# Shaping a minibinder for a Gordonia CHAP domain

A tyrosine, with its broad ring and polar tip, stands out at this site on a CHAP domain-containing protein from Gordonia. It sits on a helix, beside strands rich in valine, alanine and threonine. An 81-residue minibinder faces the site with helices and a strand of its own. Every structure and binding outcome here comes from prediction, and nothing has been measured.

Target: MQRARVVDVVREQYEHNPAGTTYSQGVTEPRCADFVSWTMREAGVPLRNPNSGSWRIPGVATLTDHLRDVGRLRPATYRPTPGDIVLYDKPSPMGQHTNVVVAVAGDEITTVGGNERDGVTLRTYRQGSDPGIIGYGVLVD

Starting design: MSRKRLRLRAGGRSYELDERTLSFFIKFFESADDLSDEERRALREFKRFRRKLRKSETVEVDGPAPRSAIRALWDVILRQI

All substitutions are in the binder. Each mutant is built on the running best, initially the starting design, and replaces it only by ranking better.

## F24W + I70K

What happens with a larger ring and a new charge? Binder Phe24, in helix 1, covers target Ala103, Val104, Ala105, Glu108, Thr110 and Thr124. Ile70, in helix 3, grazes target Tyr14.

Result: The mutant ranks far worse. No reliable binding arrangement emerges, so neither crowding by tryptophan nor the lysine's charge can be singled out.

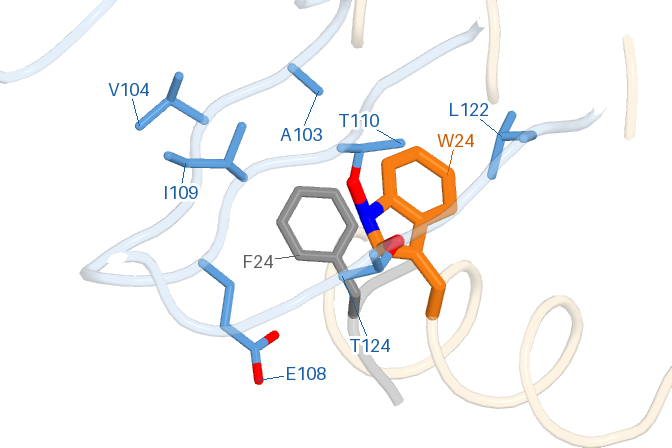
F24W near target Ala103, Glu108 and Thr124, with the old side chain gray, the new one orange and target residues blue. Dashes in these pictures mark polar contacts in a single prediction; only those that persist from model to model count as bonds in the text.

## I77Y + I81V

How do two isoleucines respond to resizing? Binder Ile77, in helix 3, rests on target Ala103, and the terminal Ile81 meets target Arg3, Ala4, Val7 and Pro82.

Result: Predicted affinity is lower. Val81 keeps the same partners and Tyr77 adds target Val102 and Thr110, but binder Phe24 loses target Ala103 and Val104. The tyrosine may crowd its neighbor.

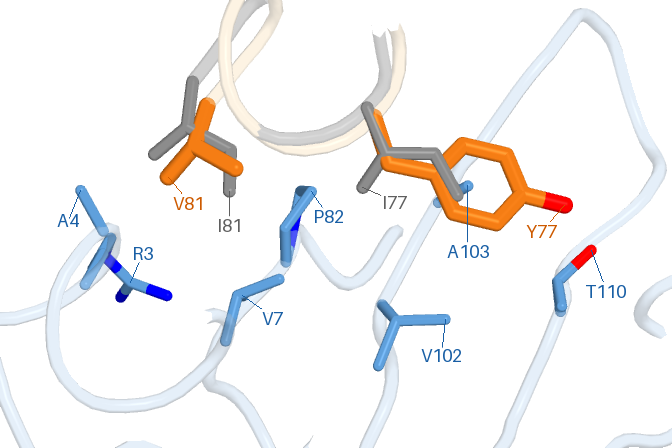
I77Y and I81V with target Val7, Pro82, Val102 and Ala103.

## F24Y + L78H

What do polar rings bring? Binder Phe24 lies across the target's strands, while Leu78, in helix 3, leans on target Val7 and Asp8.

Result: The pair is expected to reduce affinity sharply. Tyr24 retains only target Ala105 and Glu108. His78 hydrogen-bonds to target Asp8 and Arg11 but leaves Val7, perhaps a poor trade for nonpolar packing.

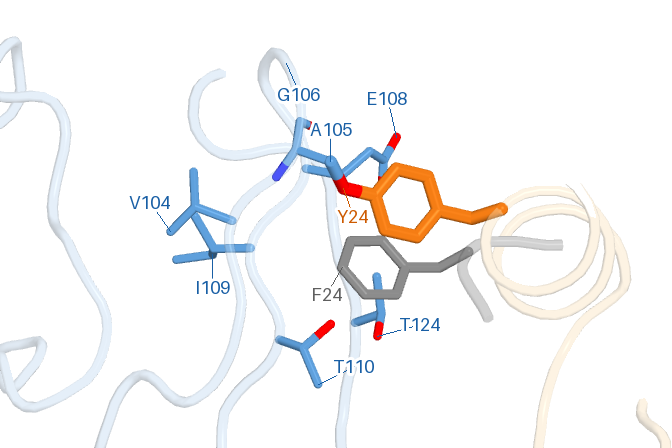
F24Y beside target Ala105, Glu108 and Thr110.

## R13E + I81W

How does a charge reversal fare alongside a bulkier tail? Binder Arg13, in strand 2, hydrogen-bonds to the backbone of target Tyr14 and touches Asn17. Ile81 sits against target Val7 and its neighbors.

Result: This mutant ranks worse. Trp81 adds target Met1, while Glu13 touches Pro18 instead. Glutamate cannot donate arginine's hydrogen bond, which may contribute, as may binder Ile77 losing target Ala103.

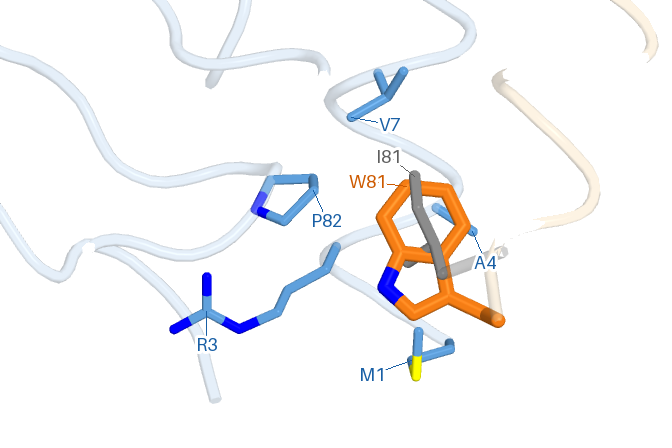
I81W among target Met1, Arg3, Val7 and Pro82.

## F28R + I81Y

What if one ring is removed and another added? Binder Phe28, in helix 1, contacts target Ala103, and Ile81 lies by target Arg3 and Pro82.

Result: Predicted affinity is much lower. Arg28 only brushes target Val104 and Ala105, and Tyr81 loses Arg3. A charged side chain probably suits these small nonpolar residues poorly, though both substitutions could matter.

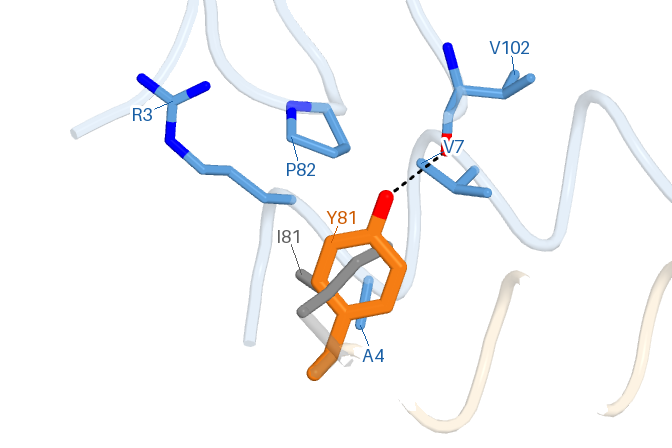
I81Y near target Arg3, Ala4, Val7 and Pro82.

## T21V + I77Q

Can polarity move from one helix to another? Binder Thr21, in helix 1, touches target Thr124, and Ile77 touches target Ala103.

Result: The mutant ranks far worse, with no dependable placement on the target. Glutamine's amide may be unwelcome on a nonpolar patch, but the loss of threonine's hydroxyl could also count.

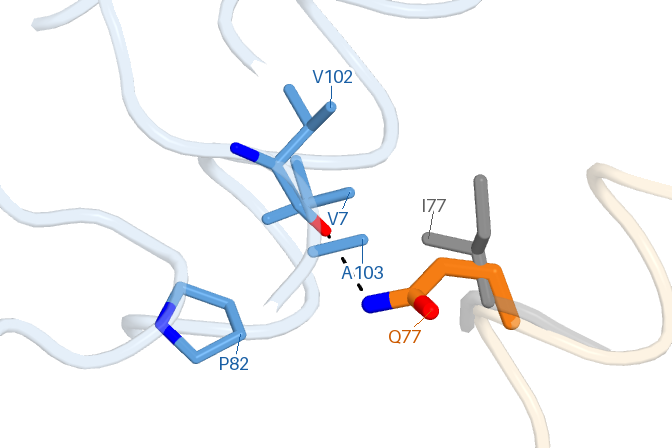
I77Q beside target Val7, Val102 and Ala103.

## L17K + F28Y

What follows from adding an amine and a hydroxyl? Binder Leu17, in strand 2, has no lasting target contact, while Phe28 rests against target Ala103.

Result: Lower affinity is predicted. Tyr28 keeps Ala103, Lys17 skims target Tyr14 and Leu122, and binder Arg20 loses its contact with target Thr124. These small differences offer no clear cause.

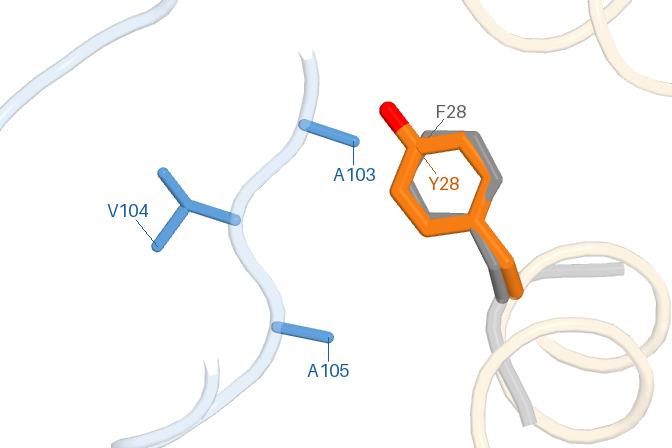
F28Y with target Ala103, Val104 and Ala105.

## L17V + I77V

What does shortening two nonpolar side chains do? Binder Leu17 stays clear of the target, whereas Ile77 reaches target Ala103.

Result: The substitutions are expected to reduce affinity greatly. Val77 only grazes target Val7 and Val102, the binder shifts, and its Arg13 loses the hydrogen bond to target Tyr14. Valine may be too short at 77, although Val17 could disturb the binder's own packing.

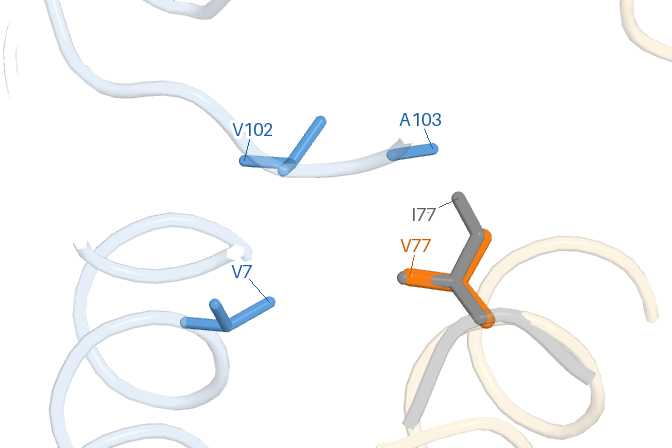
I77V near target Val7, Val102 and Ala103.

## I77L + L78G

How does helix 3 respond to an isomer and a glycine? Binder Ile77 meets target Ala103, and Leu78 covers target Val7 and Asp8.

Result: It ranks far worse. Leu77 holds Ala103, but Gly78 has no lasting contact. Lost packing and glycine's tendency to loosen helices plausibly outweigh a new salt bridge from binder Asp75 to target Arg11.

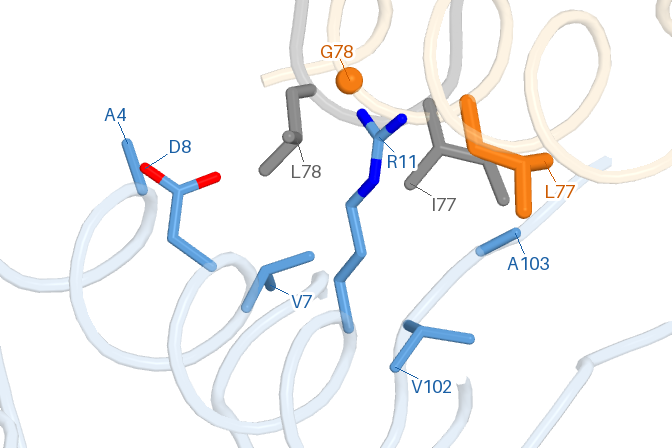
I77L and L78G with target Val7, Asp8 and Ala103.

## T21I + L78M

What comes of lengthening side chains on both helices? Binder Thr21 adjoins target Thr124, and Leu78 adjoins target Val7 and Asp8.

Result: Predicted affinity is lower, although both positions keep their partners and Met78 adds target Ala4. The contacts do not explain the decline.

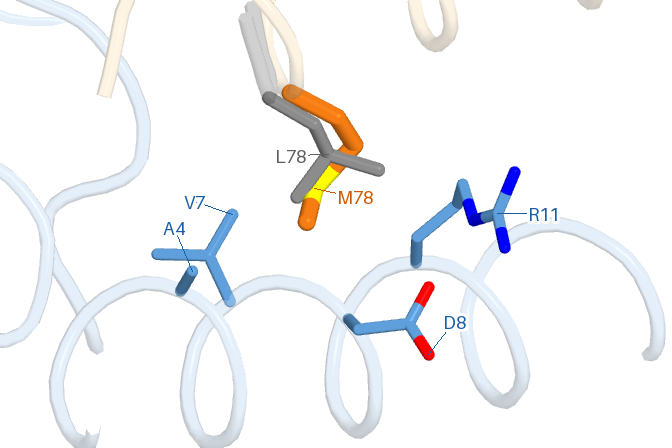
L78M beside target Ala4, Val7, Asp8 and Arg11.

## W74D + I81Y

What happens with an acid in helix 3 and a ring at its end? Binder Trp74 nestles among target Arg11, Tyr14, Val102 and Val112. Ile81 touches target Val7 and Pro82.

Result: The mutant ranks far worse, and its position on the target is uncertain. Aspartate probably cannot fill tryptophan's largely nonpolar niche, but Tyr81 also appeared in an earlier steep decline.

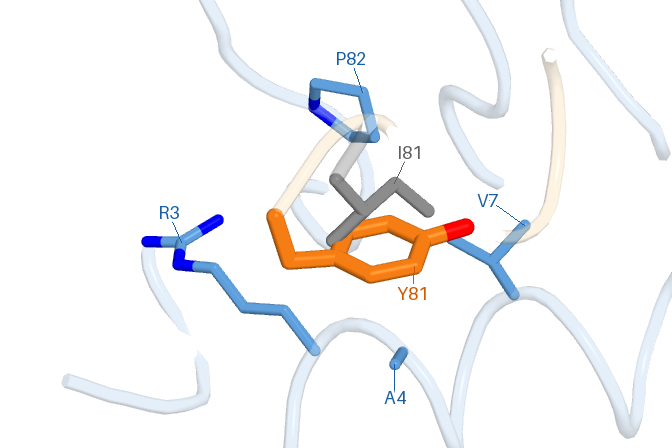
I81Y with target Arg3, Ala4, Val7 and Pro82.

## R20S + F24L

How does helix 1 fare with smaller side chains? Binder Arg20 forms a salt bridge with target Glu108 and touches Thr124, partners it shares with Phe24.

Result: Predicted affinity is far lower. Ser20 loses steady contact, and Leu24 keeps only target Glu108 and Thr124. The missing salt bridge is a plausible contributor.

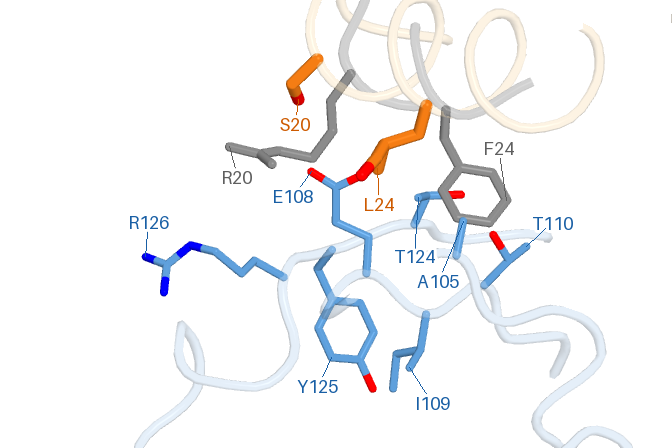
F24L and R20S near target Glu108, Thr110 and Thr124.

## E16N + F24L

What if that leucine is paired with a neutral amide? Binder Glu16, in strand 2, has no regular partner, while Phe24 spans the target's strands.

Result: This pairing ranks worse. Asn16 gains a hydrogen bond to target Asp118, and Leu24 again touches just Glu108 and Thr124. Leucine is the common factor with the previous mutant, though it has not been isolated.

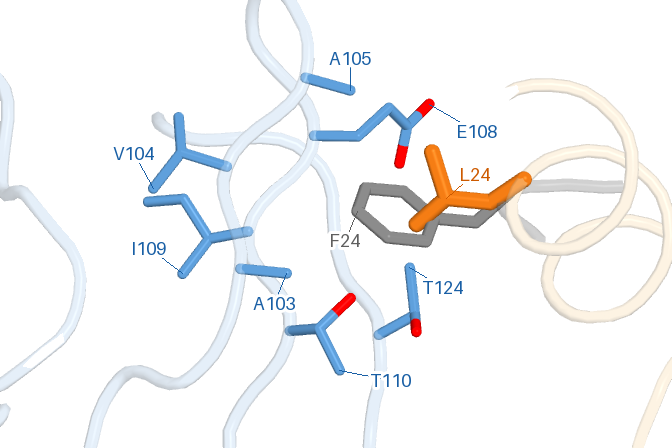
F24L beside target Ala103, Glu108 and Thr124.

## F24L + L78M

How do two previously tried substitutions combine? Binder Phe24 faces the target's strands, and Leu78 faces target Val7 and Asp8.

Result: Together they are expected to reduce affinity markedly. Leu24 repeats its narrower footprint, and Met78 again adds target Ala4. Each has appeared only in poorer mutants, so their costs may add up.

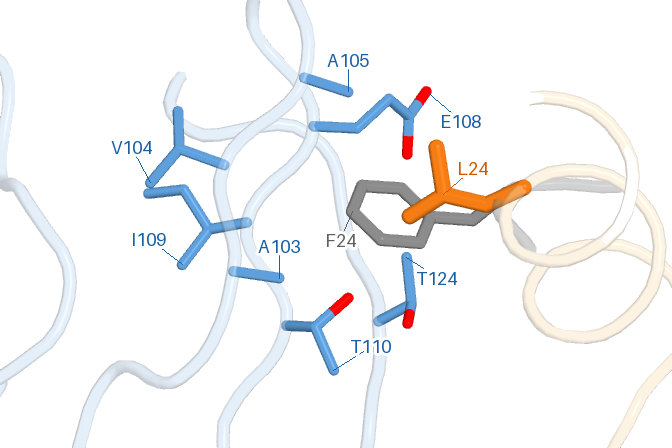
F24L with target Ala105, Glu108, Thr110 and Thr124.

## T21S + F24V

What do serine and valine do on helix 1? Binder Thr21 touches target Thr124, and Phe24 stretches from there to target Ala103.

Result: Predicted affinity is about the same, and the starting design remains the running best. Ser21 hydrogen-bonds to target Thr124, which may offset a cost at 24. Val24 has the same partners as Leu24, so lost ring contacts alone cannot explain the leucine results.

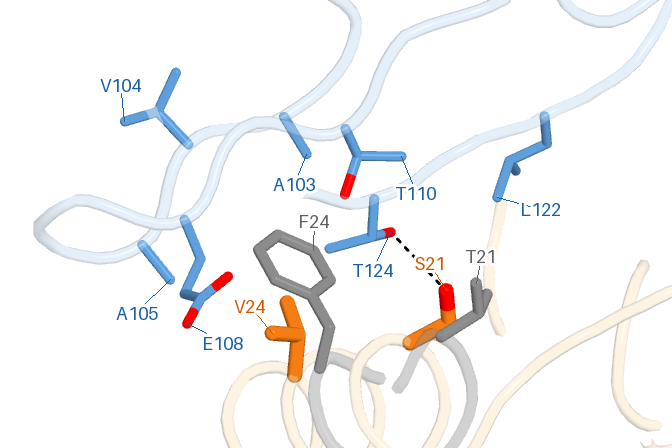
F24V and T21S near target Glu108, Leu122 and Thr124.

## E16D + L17R

What do a shorter acid and a new base do on strand 2? Neither binder Glu16 nor Leu17 contacts the target consistently.

Result: The mutant ranks worse. Asp16 forms a salt bridge with target Arg117 but approaches the like-charged Asp118, and Arg17 hydrogen-bonds to target Tyr14. Repulsion, or the loss of leucine from the binder's own packing, may outweigh these bonds.

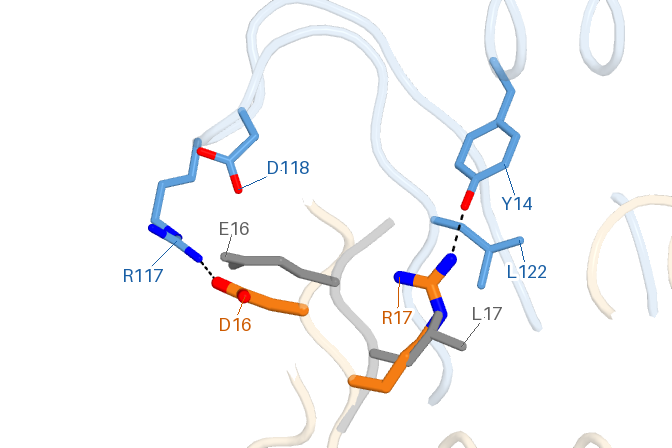
E16D and L17R with target Tyr14, Arg117 and Asp118.

## F24A + P66F

What if phenylalanine leaves one position and appears at another? Binder Phe24 covers the target's strands, while Pro66, in helix 3, has no lasting target contact.

Result: Predicted affinity is higher, and this mutant becomes the running best. Ala24 touches only target Glu108 and Thr124, Phe66 stays off the target, and binder Arg13 and Tyr15 lose their links to target Tyr14. The contacts do not account for the gain. Alanine favors helices and Phe66 might alter the binder's fold, but neither is tested alone.

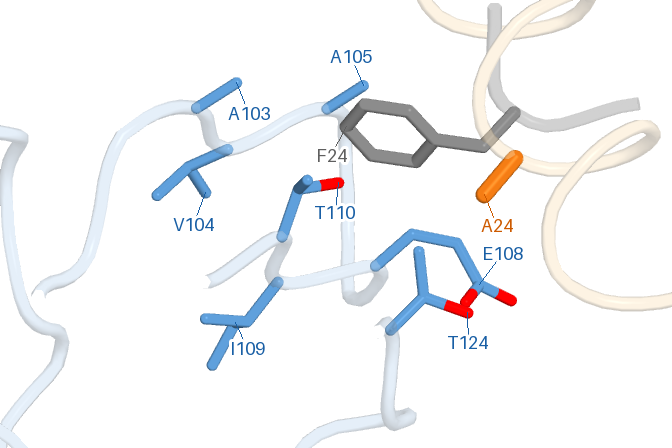
F24A beside target Ala103, Glu108 and Thr124.

## S14E + I70T

How does the running best take two more polar side chains? Binder Ser14, in strand 2, has no steady partner, and Ile70 now rests against target Tyr14.

Result: The pair is expected to enhance affinity and joins F24A + P66F in the running best. Glu14 makes no lasting contact, and Thr70 only brushes target Tyr14. Binder Arg13, however, now lies against that tyrosine and hydrogen-bonds to the backbones of target Tyr14 and Val120. Either substitution may help it settle there.

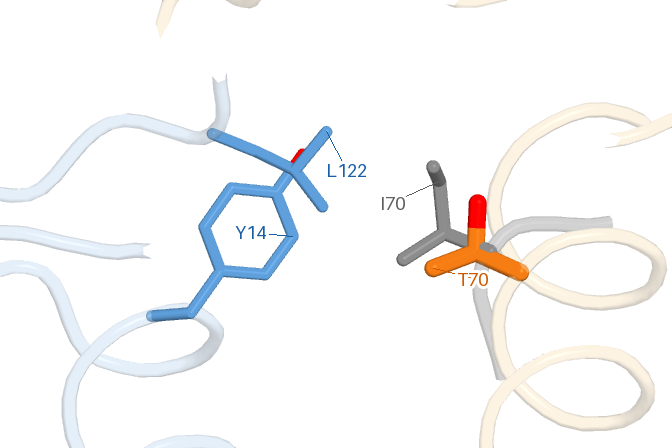
I70T near target Tyr14 and Leu122.

## Y15R + I81V

What do another arginine and a shorter tail bring? Binder Tyr15, in strand 2, leans on target Tyr14, and Ile81 meets target Arg3, Ala4, Val7 and Pro82.

Result: This mutant ranks worse and is not kept. Val81 retains its partners. Arg15 hydrogen-bonds to the backbones of target Tyr14 and Glu15, while binder Arg13 trades Tyr14 and Val120 for the backbone of target His16. The arginines may compete, though Val81 has accompanied a decline before.

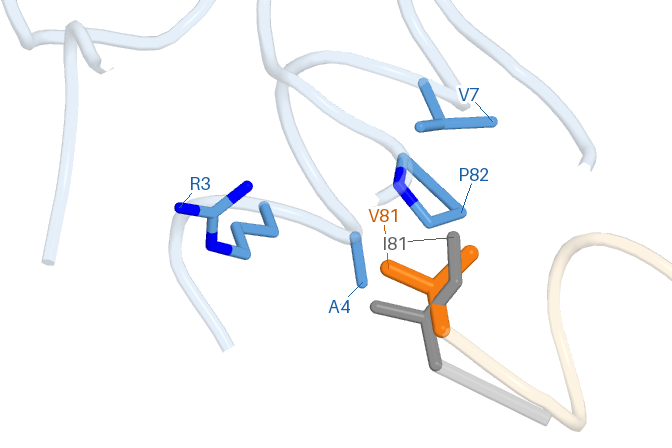
I81V among target Arg3, Ala4, Val7 and Pro82.

## The overall best design

The best design carries S14E + F24A + P66F + I70T. It ranks better than the start, and its interface is predicted with confidence.

Final design: MSRKRLRLRAGGREYELDERTLSAFIKFFESADDLSDEERRALREFKRFRRKLRKSETVEVDGPAFRSATRALWDVILRQI

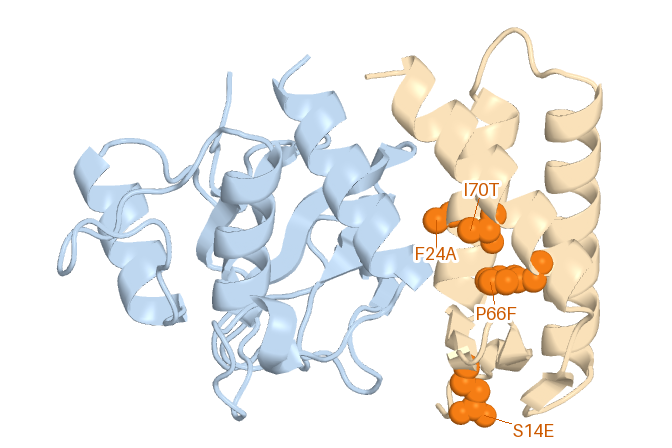
The whole final complex, with the target pale blue, the binder pale orange and side chains that differ from the start as orange spheres.

## What the predictions favor for this target

The predictions favor a nonpolar face on binder helix 3 and its tail. Trp74 fills the niche around target Arg11, Tyr14, Val102 and Val112. Ile77 meets target Ala103, Leu78 covers Val7 and Asp8, and Ile81 reaches toward Pro82. Every mutant altering these positions ranks worse, even with nonpolar replacements, so shape seems to matter as well as chemistry.

On helix 1, they favor Arg20 opposite target Glu108, a small hydroxyl-bearing residue at 21 beside Thr124, and phenylalanines at 25 and 28 against Leu122 and Ala103. Position 24 can be as small as alanine, whereas mutants with leucine, tyrosine or tryptophan there all rank worse.

Around target Tyr14, the favored arrangement has binder Tyr15 in close contact and Arg13 donating hydrogen bonds to the target backbone, with threonine tolerated at 70.

The predictions argue against charged residues on the nonpolar patches, glycine at 78 and replacing Leu17, even though it lies off the target. Extra contacts alone are a poor guide, since several mutants gain hydrogen bonds or salt bridges and still rank worse. All substitutions come in pairs, so these single-position preferences remain inferences.